Target, a helix-turn-helix domain protein from Bacillota: MNVNKLKGKIVENEMNIRELAEKIGVDRSTLYRKLNNKGDTLSIKEANRIVYVLNLTKEEATAIFFNIDVASCAKKESEKGVECF

Starting minibinder: SAARIRRLRNQLRLAGWFIKLFNEMPEEDLRKLSAVAEELNKLEKEEEIKEKGKEMQKVVAKNPEAGRLLIAVLRNAFGEEMGREAARIFLENQ

A model of the two together, with the target as the first chain:
């Protein structure tokens, strides 16, 4: 998980981590711990609620949940003449 | 370890959920993805989860965005060799 991008979306939605935890039904300390472990224990239900509460686009959710930089990936494949793998 | 196996299962289940949420797919392929998710819950060995990941790629590779995403997920989970195998499966379905 790209925690910095997630924090950016939280601020954009005029929230903080505590408010996000409340809106998705997760204890604040539990959410903070999951973010500190880069979301390796994040459930599908929690991920789904984050998408809806923050109104994430497909591109934003991809970058956040899978720690995949679509722009960096596209540059790499352009330089090699092949799509990103 | 049991913790690692649970983490690997969760990563693939999350990828499957994400693919279904954000990609338009034929009903048959959605059923196959759901079946993969159910089978993942039963797997206790890393090699079994890896093979299920390859099966998952065969289902989603017809959708270019889903197939590319799953290459990256499998590479991050299992390493470069698995990433190359996932890419090979993806290219075969284009």
């Amino acid at each position: 998980m790209n925690v910095n991008k997630l924090k950016g979306k939280i601020v954009e939605n005029e929230m903080n981590i505590r408010e996000l935890a409340e809106k998705i039904g997760v204890d604040r300390s539990t959410l903070y711990r999951k973010l500190n472990n880069k979301g390796d224990t994040l459930s599908i239900k929690e991920a789904n609620r984050i998408v809806y509460v923050l109104n994430l686009t497909k591109e934003e959710a991809t970058a956040i949940f899978f720690n995949i930089d679509v722009a960096s990936c596209a540059k790499k494949e352009s330089e090699k003449g092949v799509e990103c793998f | 370890s049991a913790a690692r196996i649970r983490r690997l299962r969760n990563q693939l289940r999350l990828a499957g959920w994400f693919i279904k949420l954000f990609n338009e797919m034929p009903e048959e392929d959605l059923r196959k993805l759901s079946a993969v998710a159910e089978e993942l819950n039963k797997l206790e060995k890393e090699e079994e989860i890896k093979e299920k990941g390859k099966e998952m790629q065969k289902v989603v590779a017809k959708n270019p965005e889903a197939g590319r995403l799953l290459i990256a997920v499998l590479r991050n989970a299992f390493g470069e060799e698995m990433g190359r195998e996932a890419a090979r499966i993806f290219l075969e379905n284009q």

All structures and binding effects here are model predictions, and experiments might show something different.

## Mutant 1: F18G

Binder F18, in helix 1, rested against target A61, T62 and F66. F18G yielded a looser predicted binder than the starting design, which remained the running best. Glycine only grazed target F66, and although binder W17 gained contacts, binder A15 and N23 lost theirs. Removing the ring probably left a hydrophobic patch poorly covered, and glycine may also have weakened the helix.

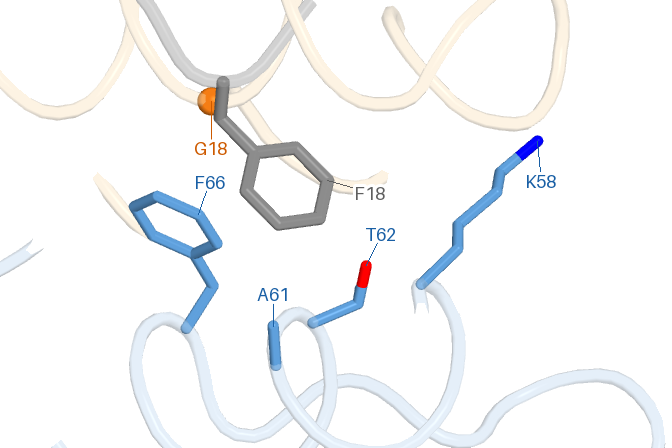
F18G beside target K58, A61, T62 and F66, with the old side chain gray, the new one orange and target residues blue. In every panel, a dashed line is a polar contact in that particular model; some don't hold up in repeat predictions, and the text doesn't count them.

## Mutant 2: F22Q+L69V+R75A

Binder F22 lay against target T57, K58 and A61; in helix 4, L69 touched target F66 and R75 hydrogen-bonded to the backbone of target F85. Together, the mutations hurt predicted binding. The model could not place this mutant reliably, so no contacts explained the loss or singled out a mutation.

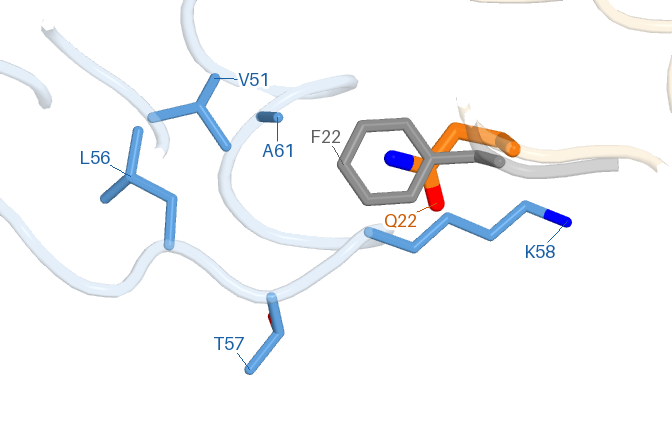
F22Q with target V51, L56, T57, K58 and A61.

## Mutant 3: L14Y

Binder L14, in helix 1, touched target I44 and F66. Computationally, the binder carrying L14Y bound comparably to the running best and was not kept. Tyrosine retained those contacts, reached target S43 and A47, and hydrogen-bonded to the backbone of target L42 and S43. Binder R7 and N10 lost their hold on target D40 and L42, which may have cancelled the gain.

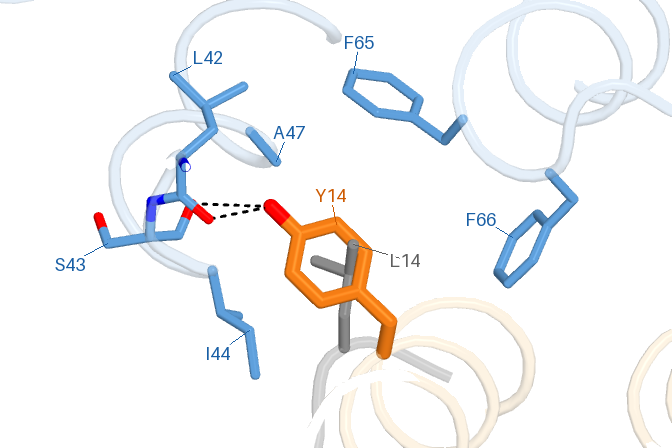
L14Y with target L42, S43, I44, A47, F65 and F66.

## Mutant 4: L91I

Binder L91, in helix 5, had no consistent contact with the target. According to the model, L91I likely had no effect on binding, and it was dropped. Isoleucine found no lasting partner either, as might be expected of a conservative swap outside the core interface.

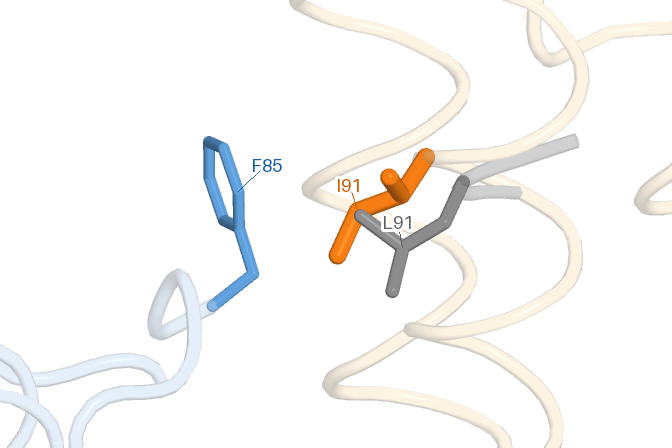
L91I with target F85.

## Mutant 5: L69F

Binder L69 touched only target F66. Checked in silico, L69F looked like a large upgrade and became the running best. The ring spanned target T62, F66 and I68. Elsewhere, binder W17 gained a hydrogen bond to target N48, while binder N23 lost its bond to target K58. The broader side chain probably covered this largely nonpolar surface more fully than leucine could.

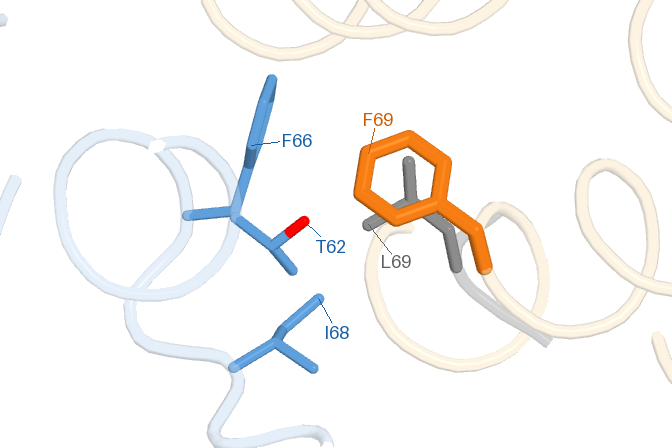
L69F with target T62, F66 and I68.

## Mutant 6: F22Q

Binder F22, at the end of helix 1, sat against target T57, K58 and A61. Applied alone to the running best, F22Q yielded a looser predicted binder. Glutamine kept only target K58, and binder A15 and W17 also lost interactions. A polar amide seemed a poor substitute for a ring lying on nonpolar atoms.

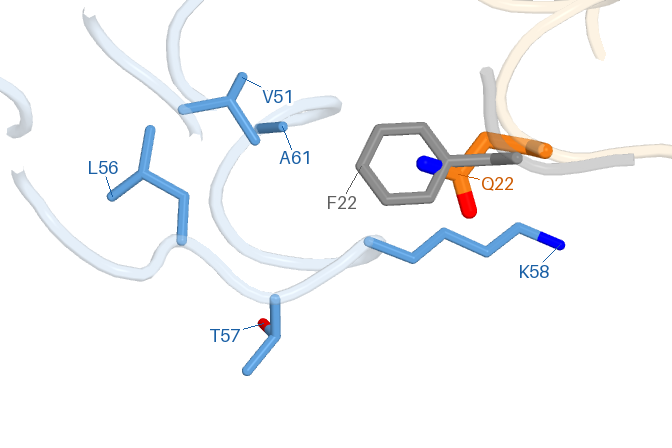
F22Q with target V51, L56, T57, K58 and A61.

## Mutant 7: L21K

Binder L21, in helix 1, only brushed target N48 and V51. L21K helped predicted binding and was carried forward alongside L69F. Lysine hydrogen-bonded to target N48, which lost its bond to binder W17, and lay along target V51. It probably suited this mixed site by offering both a hydrocarbon stem and a polar tip.

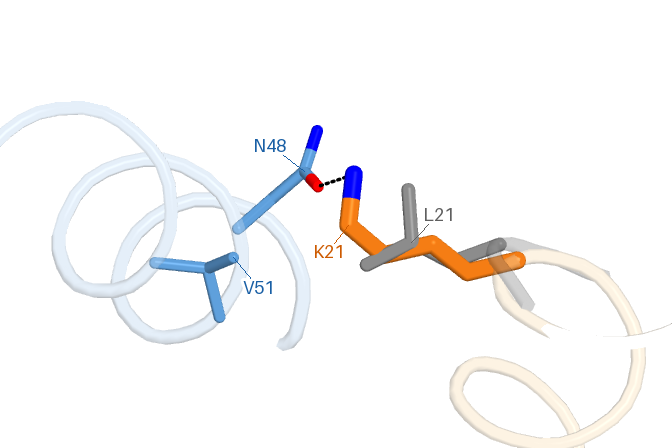
L21K with target N48 and V51.

## Mutant 8: N23W

Binder N23, in the loop after helix 1, now made only glancing contact with target K58. Computationally, the N23W mutant bound comparably to the running best, which stayed unchanged. Tryptophan settled against target K58, but neighboring binder F22 lost target A61, so one contact may simply have been traded for another.

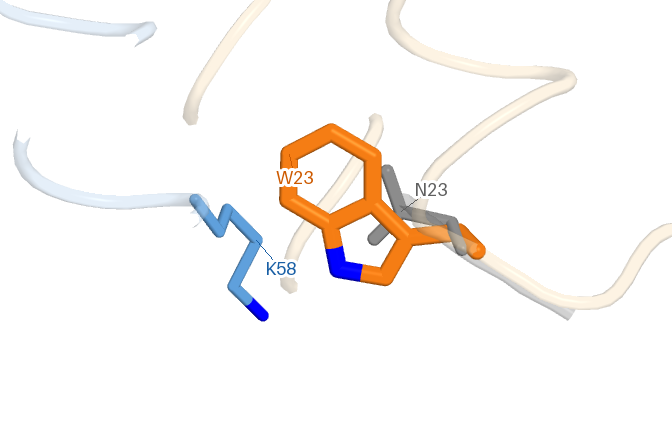
N23W with target K58.

## Mutant 9: F18A+N23F+E24G

Binder F18 touched target K58, A61, T62 and F66; in the binder's loop, N23 grazed target K58 and E24 had no regular partner. From what the model said, the combination likely enhanced binding, and all three mutations joined the running best.

Binder A18 kept only target F66, while binder F23 covered target K58 and T62. Binder F22 reached target V51, binder V73 reached target I68, and binder W17 regained its hydrogen bond to target N48. The new ring may have taken over part of the old one's job, a replacement that F18G lacked, but none of these mutations was tested alone.

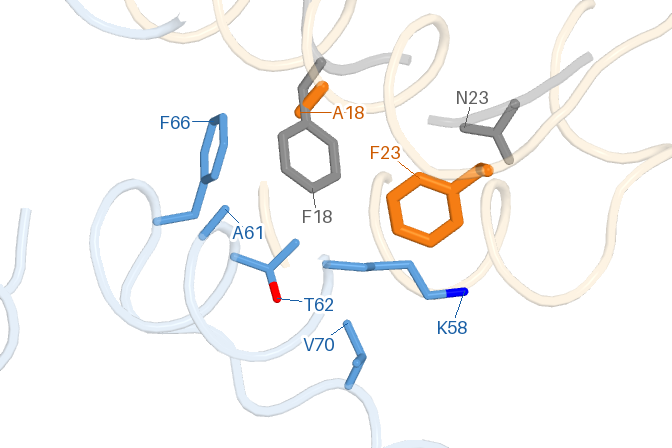
F18A+N23F with target K58, A61, T62, F66 and V70.

## Mutant 10: R7G+R68K+F69T

Binder R7, in helix 1, touched target D40. In helix 4, R68 lay against target C73, E77 and C84, forming a salt bridge with that glutamate, and binder F69 covered target T62, F66, I68 and V70. In silico, the combination looked like a large downgrade.

Binder G7 and T69 scarcely reached the target, and binder K68 switched to a salt bridge with target E83 and contact with target F85. Losing the ring was a plausible main cause, given the L69F result, though the other mutations could have contributed.

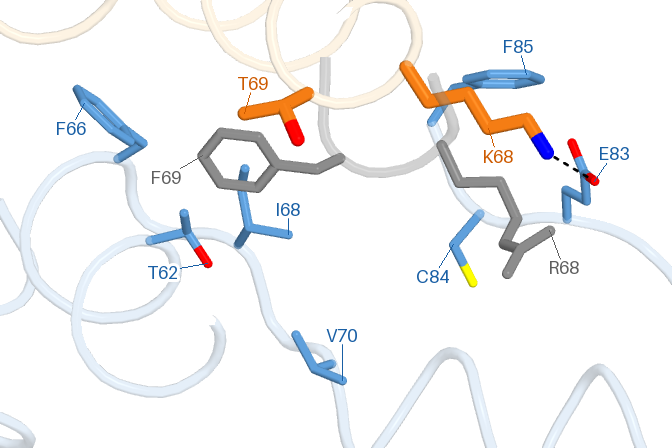
R68K+F69T with target T62, F66, I68, V70, E83, C84 and F85.

## Mutant 11: F22E

Binder F22 now contacted target V51, K58 and A61. F22E yielded a much looser predicted binder. Glutamate touched only target K58 and formed no salt bridge with it. Binder K21 also lost target N48 and V51, and binder F69 lost target I68. As with glutamine, the site appeared to need a hydrophobic group, and a nearby lysine was not enough to make an acid welcome.

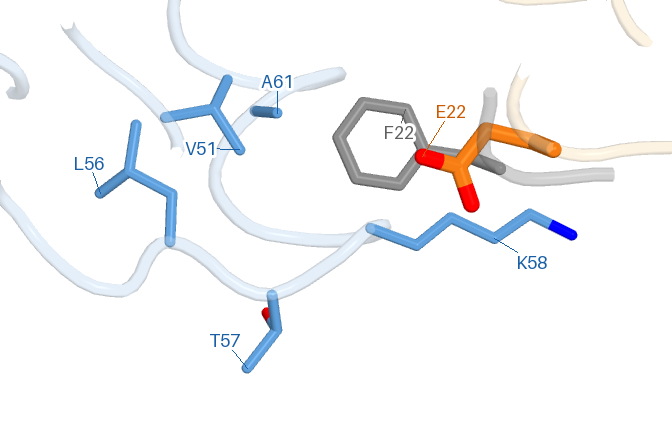
F22E with target V51, L56, T57, K58 and A61.

## Mutant 12: R13M+K21F+F90M

Binder R13, in helix 1, touched target I44; binder K21 engaged target N48 and V51; and binder F90, in helix 5, touched target V82. This set of mutations hurt predicted binding. Binder M13 kept its contact, but binder F21 turned to target Y52 and binder M90 had no stable partner. Target N48 lost its hydrogen bonds from binder positions 17 and 21. That loss may have mattered, although it could not be separated from the other changes.

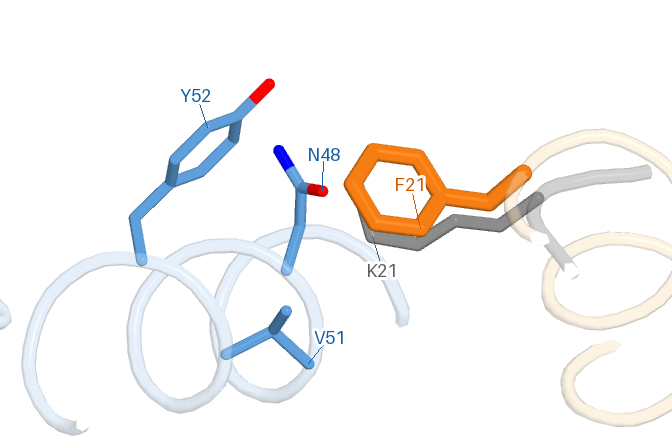
K21F with target N48, V51 and Y52.

## Mutant 13: R75K

Binder R75, in helix 4, by now only skimmed target C84 and F85. Computationally, the binder carrying R75K bound about as well as the running best, and arginine stayed. Lysine made similarly faint contact with target V82, E83 and F85. With the charge preserved and so little contact, there was probably little to gain or lose.

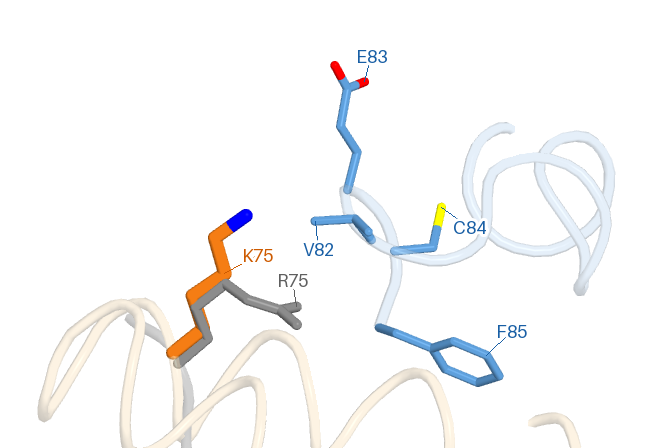
R75K with target V82, E83, C84 and F85.

## Mutant 14: E65W

Binder E65, in helix 4, formed a salt bridge with target K58 while sitting near the like-charged target E59. By the model's account, E65W likely diminished binding. Tryptophan did little more than brush target C73. The salt bridge was apparently worth more than any relief from repulsion, and the added bulk found little to rest on.

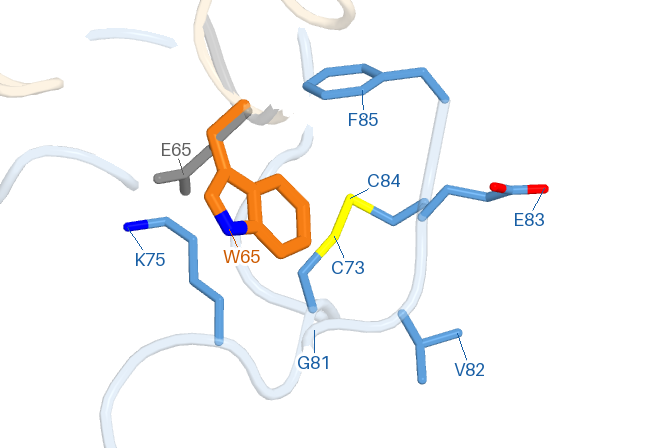
E65W, with the old binder laid onto the new pose, beside target C73, K75 and G81 through F85.

## Mutant 15: W17T

Binder W17, in helix 1, lay across target I44, A47, N48, V51 and F65 and hydrogen-bonded to the asparagine. Checked in silico, W17T looked like a severe downgrade. Threonine only grazed target I44 and N48, and binder R7 and N10 lost their interactions with target D40 and L42. The indole probably anchored this stretch of helix 1, supplying a broad surface that threonine could not.

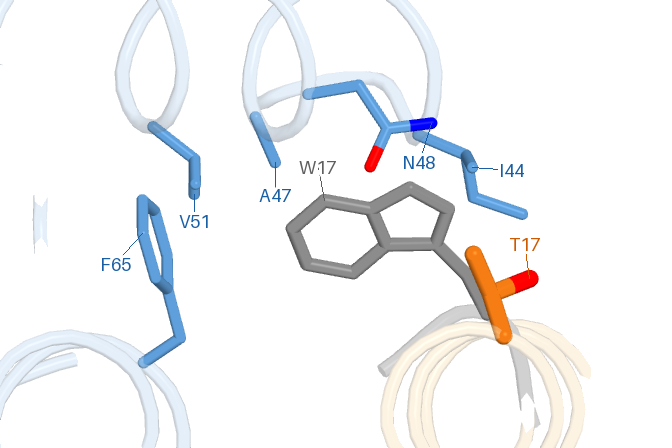
W17T with target I44, A47, N48, V51 and F65.

## Mutant 16: K21Y+F69L+V73M

Binder K21 held target N48 and V51, binder F69 covered target T62, F66, I68 and V70, and binder V73, also in helix 4, touched target F66 and I68. The combination yielded a much looser predicted binder.

Binder Y21 made only faint contact and no hydrogen bond, binder L69 kept the ring's partners, and binder M73 lost target I68. Binder L14 and A18 came away from target F66, although binder I19 reached it. Disturbed packing around that residue may have added to the loss of hydrogen bonds to target N48, but each mutation's share was unclear.

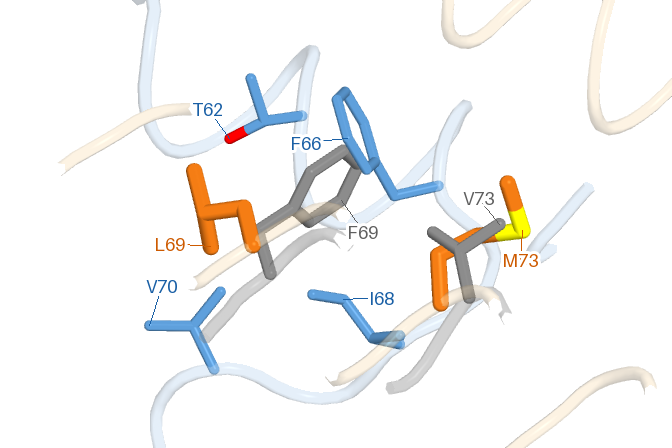
F69L+V73M with target T62, F66, I68 and V70.

## Mutant 17: F69L

F69L alone restored the starting residue where the binder's ring had covered target T62, F66, I68 and V70. It hurt predicted binding, though less than the preceding combination. Leucine fell short of target V70, and binder V73 lost target I68. A new hydrogen bond from binder N76 to the backbone of target F66 evidently did not compensate. The result again favored the larger side chain, and suggested that K21Y, V73M or both had done additional harm.

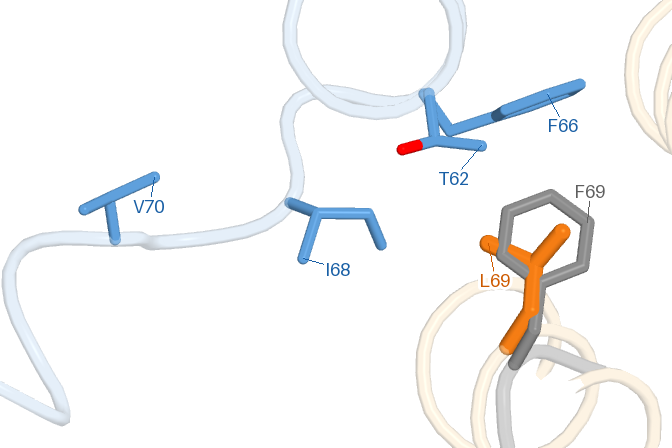
F69L with target T62, F66, I68 and V70.

## Mutant 18: L14I

Binder L14 still sat against target I44 and F66. Computationally, the binder carrying L14I bound unfavorably compared with the running best. Isoleucine touched the same residues, so the contacts did not explain the result. Branching next to the backbone, which neither leucine nor tyrosine has, may have fitted this helical position less well.

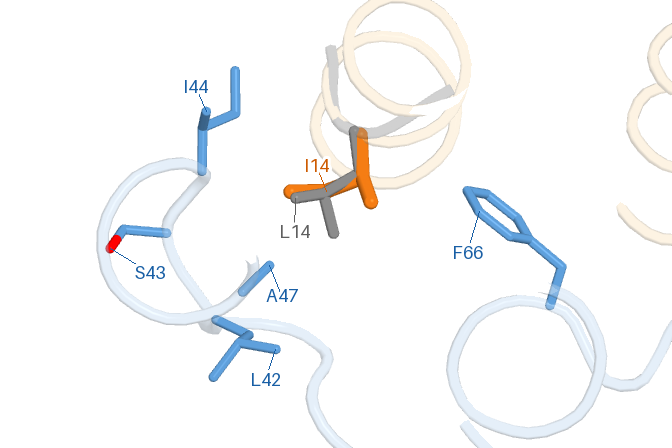
L14I with target L42, S43, I44, A47 and F66.

## The overall best

The best design was mutant 9, carrying F18A+L21K+N23F+E24G+L69F relative to the start. It was predicted to bind far better than the starting design, and its interface was modelled with confidence.

Final sequence: SAARIRRLRNQLRLAGWAIKKFFGMPEEDLRKLSAVAEELNKLEKEEEIKEKGKEMQKVVAKNPEAGRFLIAVLRNAFGEEMGREAARIFLENQ

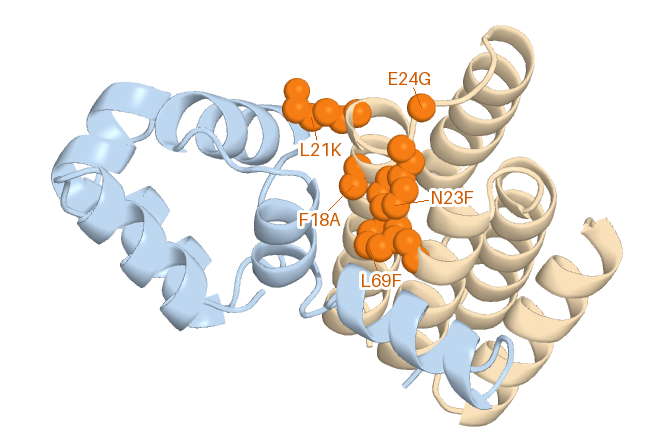
The whole final complex, with the target pale blue, the binder pale orange and side chains that differ from the start as orange spheres.

## What the predictions favored

The predictions favored aromatic side chains at binder positions 17, 22 and 69. Tryptophan at 17 covered the target helix from I44 to V51, phenylalanine at 22 lay on target V51, K58 and A61, and phenylalanine at 69 spanned target T62, F66, I68 and V70. Around them, the model preferred lysine at binder position 21, bonding to target N48, and glutamate at 65, pairing with target K58. Leucine or tyrosine served at binder position 14. Alanine at 18 and phenylalanine at 23 were supported only as a package with E24G, while the conservative swaps at 75 and 91 made no clear difference.

The predictions argued against a small residue at binder position 17, a polar or acidic one at 22 and a smaller one at 69, as well as glycine at 18, isoleucine at 14 and tryptophan at 65. Aromatics at 21 appeared only in losing combinations, so the case against them was less certain.